Mutating a nanobody against a bacterial Nudix hydrolase

The target is a bacterial Nudix hydrolase domain-containing protein.

Target sequence: MAHITRGEAEDRLATWSRREIDNSDGRLRASAVAITVIHRAGVPGIWVLKRPASMRNHAAQFALPGGRLDPGETARGAALRELDEELGIALGDDAVVGVLDDYETRSGYLMTPIVCWVDGDPEITPNPDEVQNVFFVTFNDLAAAPRFISIAESDRPVIQLPIANSLVHAPTAAVIYQFAQVVLAGLKTRVYDLEQPVFAWK

Starting nanobody, numbered sequentially along the chain: QVQLQESGGGLVQAGGSLRLSCKASGISVSRASTTWYRQAPGKERELVALIDQEGITFTVDSVKGRFTISRDNVQNTVYLEMNNLKPEDTAVYYCNAQPNNQAPDYWGQGTQVTVSS

Modelled complex:
Amino acid sequence: MAHITRGEAEDRLATWSRREIDNSDGRLRASAVAITVIHRAGVPGIWVLKRPASMRNHAAQFALPGGRLDPGETARGAALRELDEELGIALGDDAVVGVLDDYETRSGYLMTPIVCWVDGDPEITPNPDEVQNVFFVTFNDLAAAPRFISIAESDRPVIQLPIANSLVHAPTAAVIYQFAQVVLAGLKTRVYDLEQPVFAWK
Amino acid sequence: QVQLQESGGGLVQAGGSLRLSCKASGISVSRASTTWYRQAPGKERELVALIDQEGITFTVDSVKGRFTISRDNVQNTVYLEMNNLKPEDTAVYYCNAQPNNQAPDYWGQGTQVTVSS
């Protein structure tokens, strides 16, 4: 059980030497996601989204709030903007407690995870164009060990994280796993070498 | 109108076996993601096993090799077969089903499993 306070999370993230991918040449499409900690009836957890069943395959349906950066936008700004657009949660810079490692997706995205901390349970208004369903994944849910499997197409292990009533895969699972390991458990886990399932490479 | 009804719990001695059932009505288990959770006294609810919409299964390390989740689409039921039970498996076991992208998930009322030493 992770009984971490905001202050403890801030301390761990302040000393975290995050892996930053150099994208000065613009070869990757920059994006940001928000790991948004909230407290529901005293129980801490994060919001995880299920995207509408559109032209995307089913395994790509789970996501953190987030999206591509607008021109001139910072990753922090993008994460906060997308959180507001997708869930109706408007946070200022003072809610941000840190940044975790960049993750390069097979589809050519650079994904920067921004950790936000809210002491309460702000009302959400999910945007049905972006969000089909929301899941409150508690810190206790995040304590379950993921499954790591091998696939013929890659030397990198594929992560399967048992949250949101599903097996969630990278990139989302990798980012959430690092949050659980580094912020909640105080470990030094890196996730850049975790693989996406083949159906998610495009 | 959606209902999940757990059954099959009870008192069993350590080393024994039970099979829990989660019978669904108002939804089809073949199109749903189903998860078994348990909650021991004084502890938070924890995931035990899941079976996703495609039939892929997962069990947590503490029960790996002892518990098996399966689905019977004809009976519209998800099972948790529990073998080599230990006192630490004592808990109320709940099933949870998420039927599709458009619907909320649903919970059963739980079934007690008590493993005596």

All structures and effects here come from computation and carry no experimental confirmation.

With S33D+T35N in CDR1 and D105F in CDR3 in place, predicted binding falls. Neither this variant nor the starting design docks convincingly, so contacts cannot explain the drop. The starting design is the current lead.

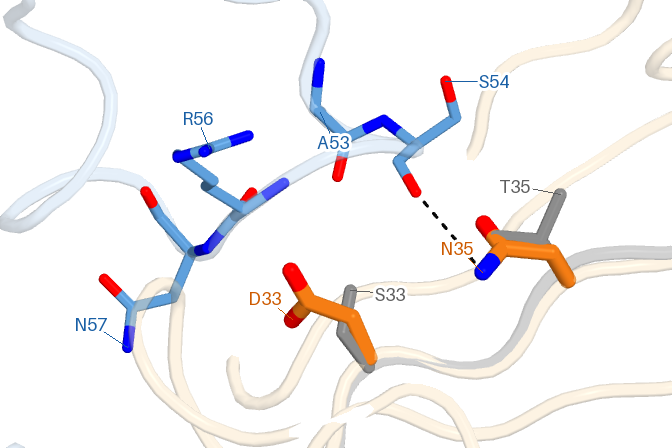
S33D and T35N near target A53, S54, R56 and N57, with the old binder overlaid on the new pose (old side chains gray, new ones orange, target residues blue). Throughout, dashed lines are the polar contacts of just the one model drawn; only those that persist from model to model count as bonds in the text.

L50D, in CDR2, likely makes the nanobody a looser binder than the current lead. A hydrophobic side chain becomes a short acid, but there is no reliable pose in which to interpret the change.

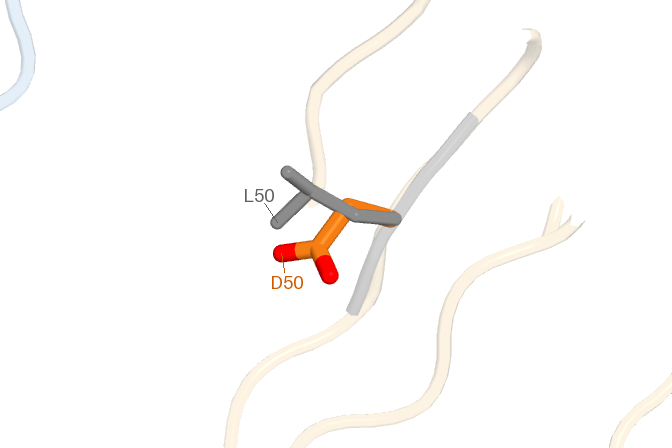
L50D, with the old binder overlaid on the new pose and no target residue near enough to draw.

For the CDR2 variant F58L, binding is expected to decrease. Leucine keeps the hydrophobic character and gives up the ring, and the binder's placement remains uncertain.

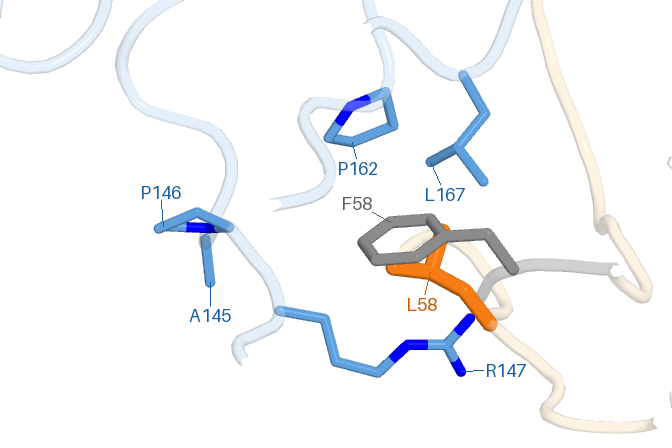
F58L near target A145, P146, R147, P162 and L167.

The predicted outcome for F58Q+N100L+Q102Y is a loss against the current lead. CDR2 trades a ring for an amide while CDR3 trades two amides for more hydrophobic groups. No dependable complex forms, and the three effects cannot be separated.

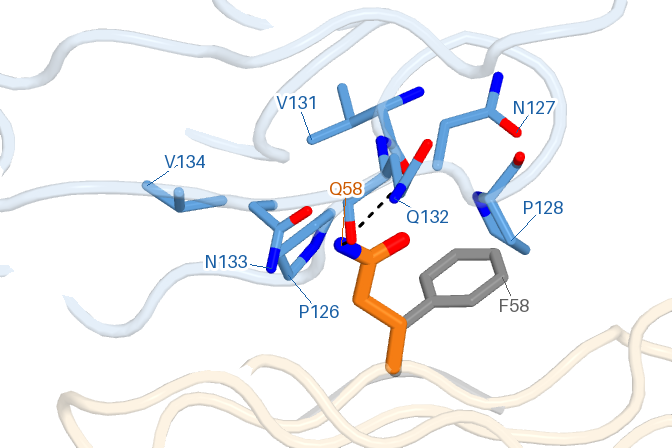
F58Q near target P126, N127, P128 and V131 to V134, with the old binder overlaid on the new pose.

With F58R in place, modelled binding falls. A flexible, positive side chain replaces the ring, again without trustworthy contacts to account for the result.

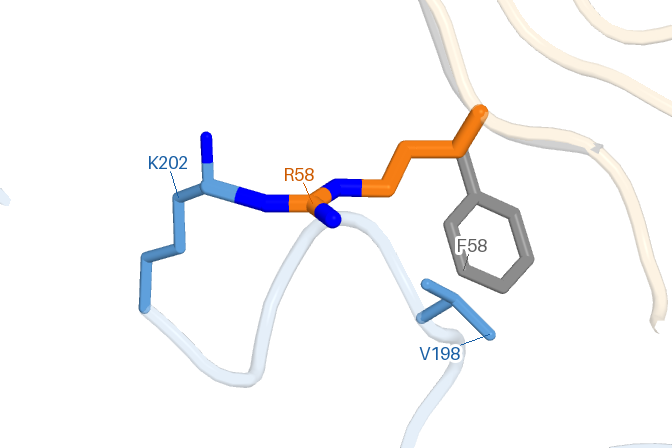
F58R near target V198 and K202, with the old binder overlaid on the new pose.

F58I likely gives a looser binder than the current lead, and the docking stays unresolved. Since both leucine and isoleucine fall short of phenylalanine, hydrophobicity alone seems insufficient here.

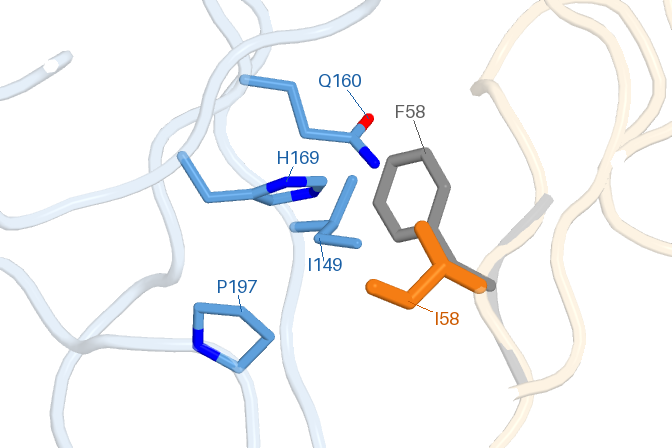
F58I near target I149, Q160, H169 and P197, with the old binder overlaid on the new pose.

For T35H, binding is expected to decrease. This puts a bulkier polar group in CDR1, but the lack of a credible pose leaves the cause open.

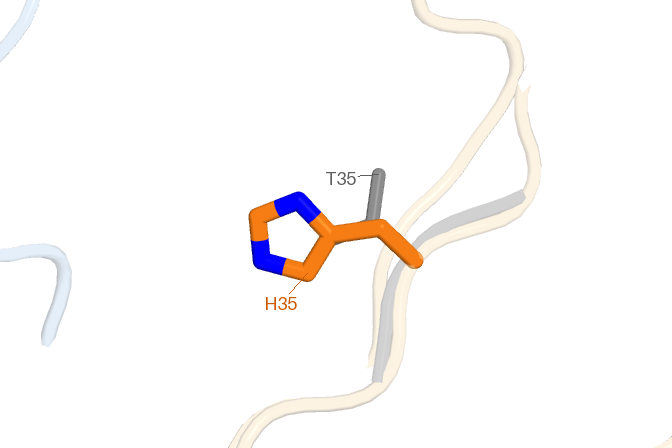
T35H, with the old binder overlaid on the new pose and no target residue near enough to draw.

The predicted outcome for D52E, in CDR2, is a gain. A well-defined complex now appears, in which E52 lies against target L167 and hydrogen bonds to its backbone. Glutamate has the charge of aspartate and one more methylene, which plausibly lets it reach that backbone while offering more surface to the leucine. This variant becomes the current lead.

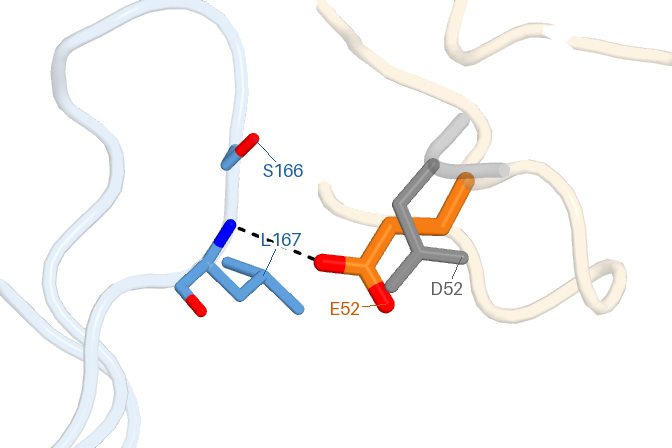
D52E beside target S166 and L167.

With E52Q in place, predicted binding falls sharply. The pose becomes unreliable, and the contacts with target L167 can no longer be counted on. Glutamine matches glutamate in length, so reach is apparently not enough. A carboxylate may be the better acceptor for a backbone NH.

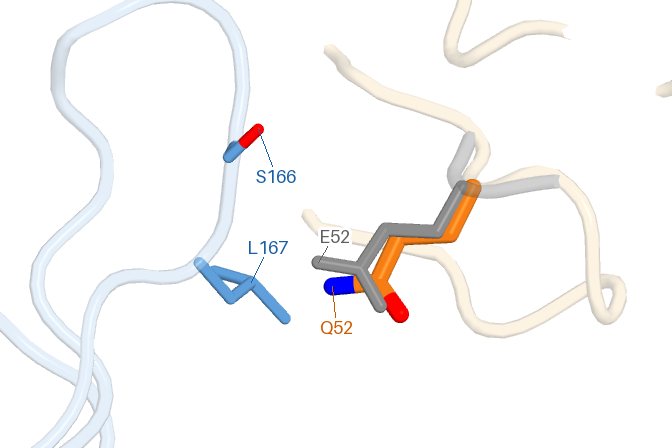
E52Q beside target S166 and L167, with the variant overlaid on the earlier pose.

L50Y+Q98D+N101D likely makes a much looser binder. In the current lead, binder L50 rests on target L167, while in CDR3, Q98 rests on target F135 and N101 on target K50. The variant has no settled pose. Tyrosine could crowd the first contact and a short acid could suit the phenylalanine poorly, but no one mutation can be singled out.

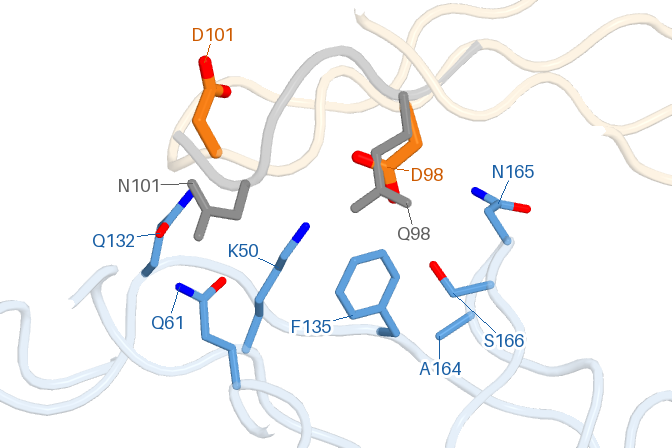
Q98D and N101D near target K50, Q61, Q132, F135 and A164 to S166, with the variant overlaid on the earlier pose.

For N96A, in CDR3, binding is expected to decrease greatly. Binder N96 hydrogen bonds to target N165, a pairing that suits two amides because each can donate and accept. Alanine's side chain can do neither, and the complex loses definition, suggesting that this bond helps anchor the binder.

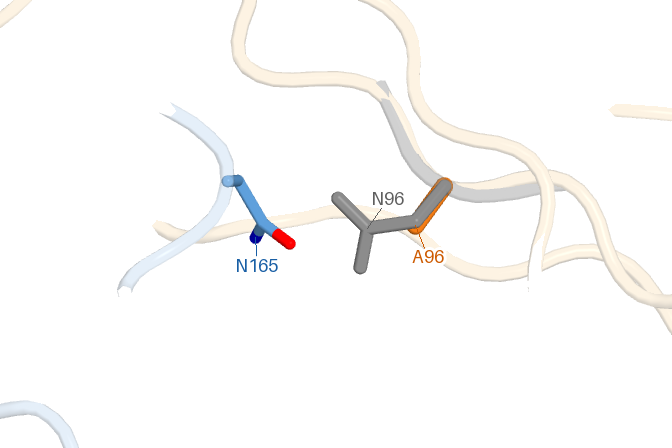
N96A beside target N165, with the variant overlaid on the earlier pose.

The predicted outcome for S28T, in CDR1, is a wash. Neither serine nor threonine makes lasting contact with the target, which probably explains why an extra methyl matters so little. The current lead keeps S28.

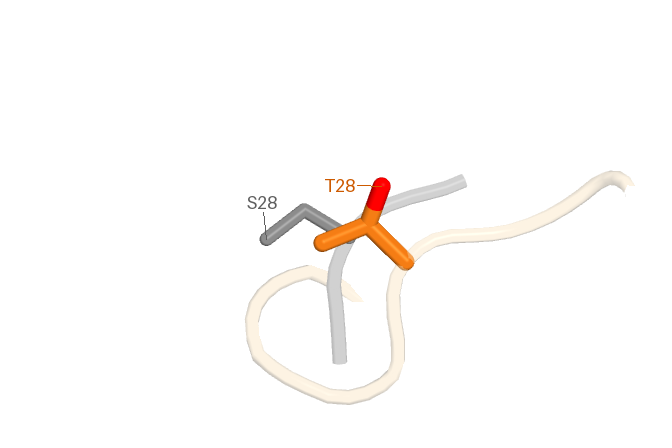
S28T, with no target residue near enough to draw.

With T35L+F58P+N100D in place, modelled binding falls steeply, and no reliable pose remains. In the current lead, binder T35 only grazes target N165 and binder N100 only grazes target K50, whereas binder F58 lies across target R147, P162 and L167. Proline removes that broad ring and constrains the backbone. It is a reasonable suspect, though the other two mutations may contribute.

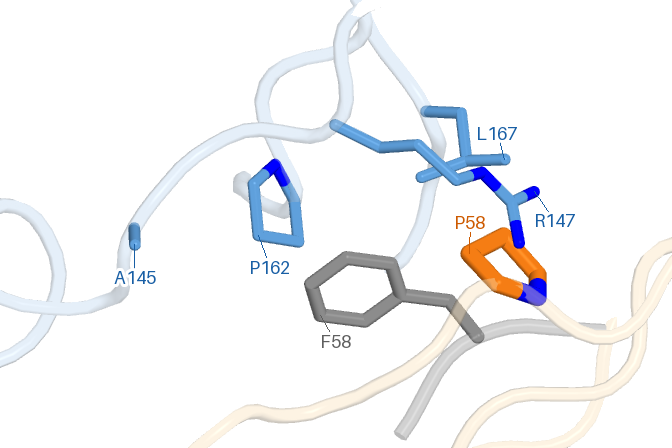
F58P near target A145, R147, P162 and L167, with the variant overlaid on the earlier pose.

N100V likely makes a much tighter binder than the current lead. Where asparagine brushes target K50, valine packs against target H58. Binder Q98 gains hydrogen bonds to target K50 and the backbone of target A164, and binder N96 now also packs against target N165. The backbone bond from framework R45 to target N140 is lost.

A compact, branched, nonpolar residue may seat CDR3 so that its neighbours engage better. Leucine here belonged to a losing variant, but with two other mutations and without E52, so it is not a clean comparison. N100V joins D52E in the current lead.

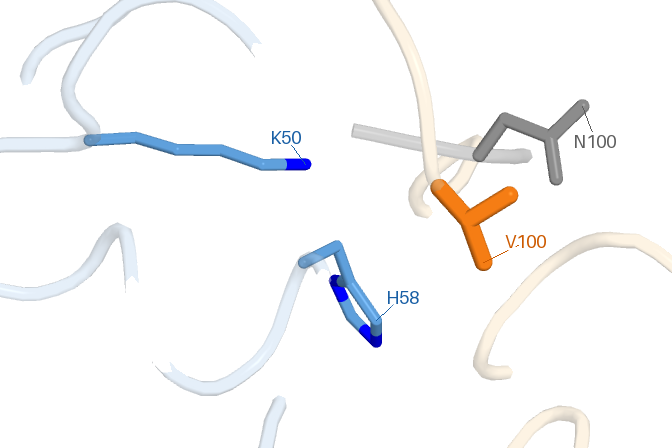
N100V near target K50 and H58.

For L50Y+E52D+T57P, all in CDR2, binding is expected to decrease greatly. In the current lead, binder L50 packs against target S166 and L167, E52 hydrogen bonds to target S166 and the L167 backbone, and the backbone of binder T57 bonds to target R147. The variant cannot be placed with confidence. Tyrosine adds bulk, aspartate shortens the reach, and proline removes a backbone NH. Any could matter, although only aspartate has been compared with its alternative in isolation.

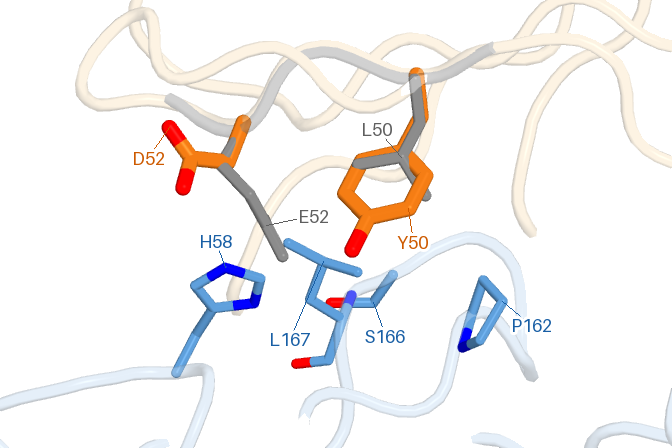
L50Y and E52D near target H58, P162, S166 and L167, with the variant overlaid on the earlier pose.

The predicted outcome for S33G+I56D+N101G, one mutation in each CDR, is a gain. Binder S33 lightly touches target H58, N165 and S166, and G33 keeps only the touch on N165. Binder I56 skims target R147 and L167, and D56 skims only L167. Binder N101 barely meets target Q132, whereas G101 makes a backbone hydrogen bond to target N133.

The binder also shifts on the target. Its T35 gains a hydrogen bond to target N165, and its L50 gains packing against target P162 and N165. Binder Y37 loses both its bond and its packing with N165, and N96 loses its packing there. The glycines may give the loops room to settle, but credit belongs to the three mutations together. All are carried forward.

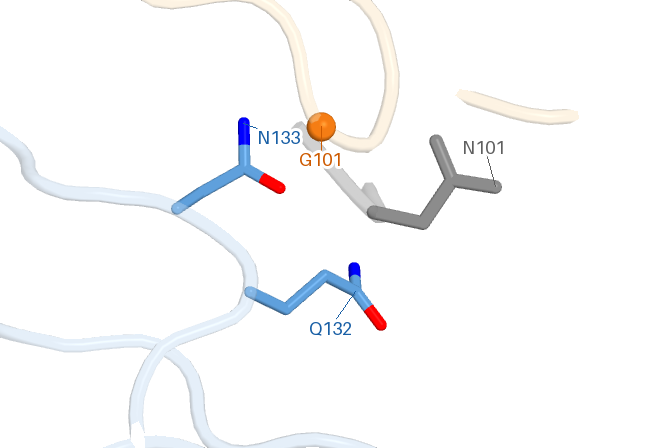
N101G beside target Q132 and N133, with the old binder overlaid on the new pose.

The best design overall carries S33G+D52E+I56D+N100V+N101G. It has a confidently modelled interface and is predicted to bind far better than the starting nanobody.

Final sequence: QVQLQESGGGLVQAGGSLRLSCKASGISVSRAGTTWYRQAPGKERELVALIEQEGDTFTVDSVKGRFTISRDNVQNTVYLEMNNLKPEDTAVYYCNAQPVGQAPDYWGQGTQVTVSS

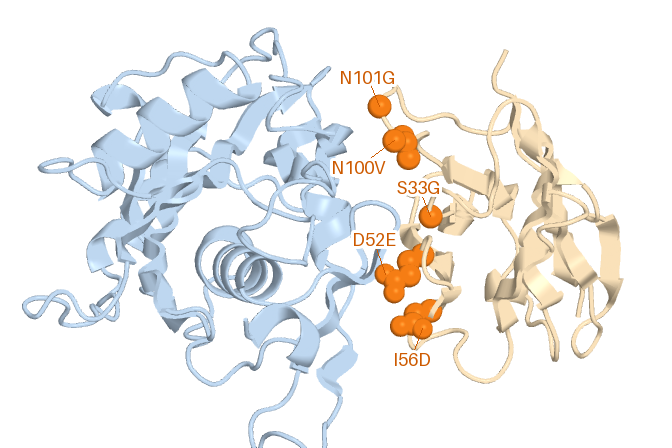
The final complex, with the target pale blue, the binder pale orange and side chains that differ from the start as orange spheres.

The predictions favor a binder that covers the target's P162 to L167 segment with both nonpolar packing and hydrogen bonds. Glutamate at binder position 52 supplies the length and charge that seem needed at target S166 and L167. Binder L47, L50 and F58 pack around target P162, with the F58 ring extending to target R147 and L167. The polar side chains of binder N96 and T35 bond to target N165, and the backbones of binder T57 and R45 bond to target R147 and N140.

Along target Q132 to F135, the predictions favor glutamine at binder position 98, bonding to N133 and the V134 backbone while packing on F135. They also favor a compact nonpolar valine at 100, which ends up against target Q132, and the backbones of binder P99 and G101 both bond to target N133. Binder Q53 adds a bond to target K50.

The clearest things to avoid are shortening or neutralizing binder E52 and removing the amide of N96. Replacing binder F58, putting an acid at 50 or putting histidine at 35 is also disfavored, though the single mutations were judged without a reliable pose. Tyrosine at 50 and proline at 57 or 58 deserve caution, with evidence only from combined variants.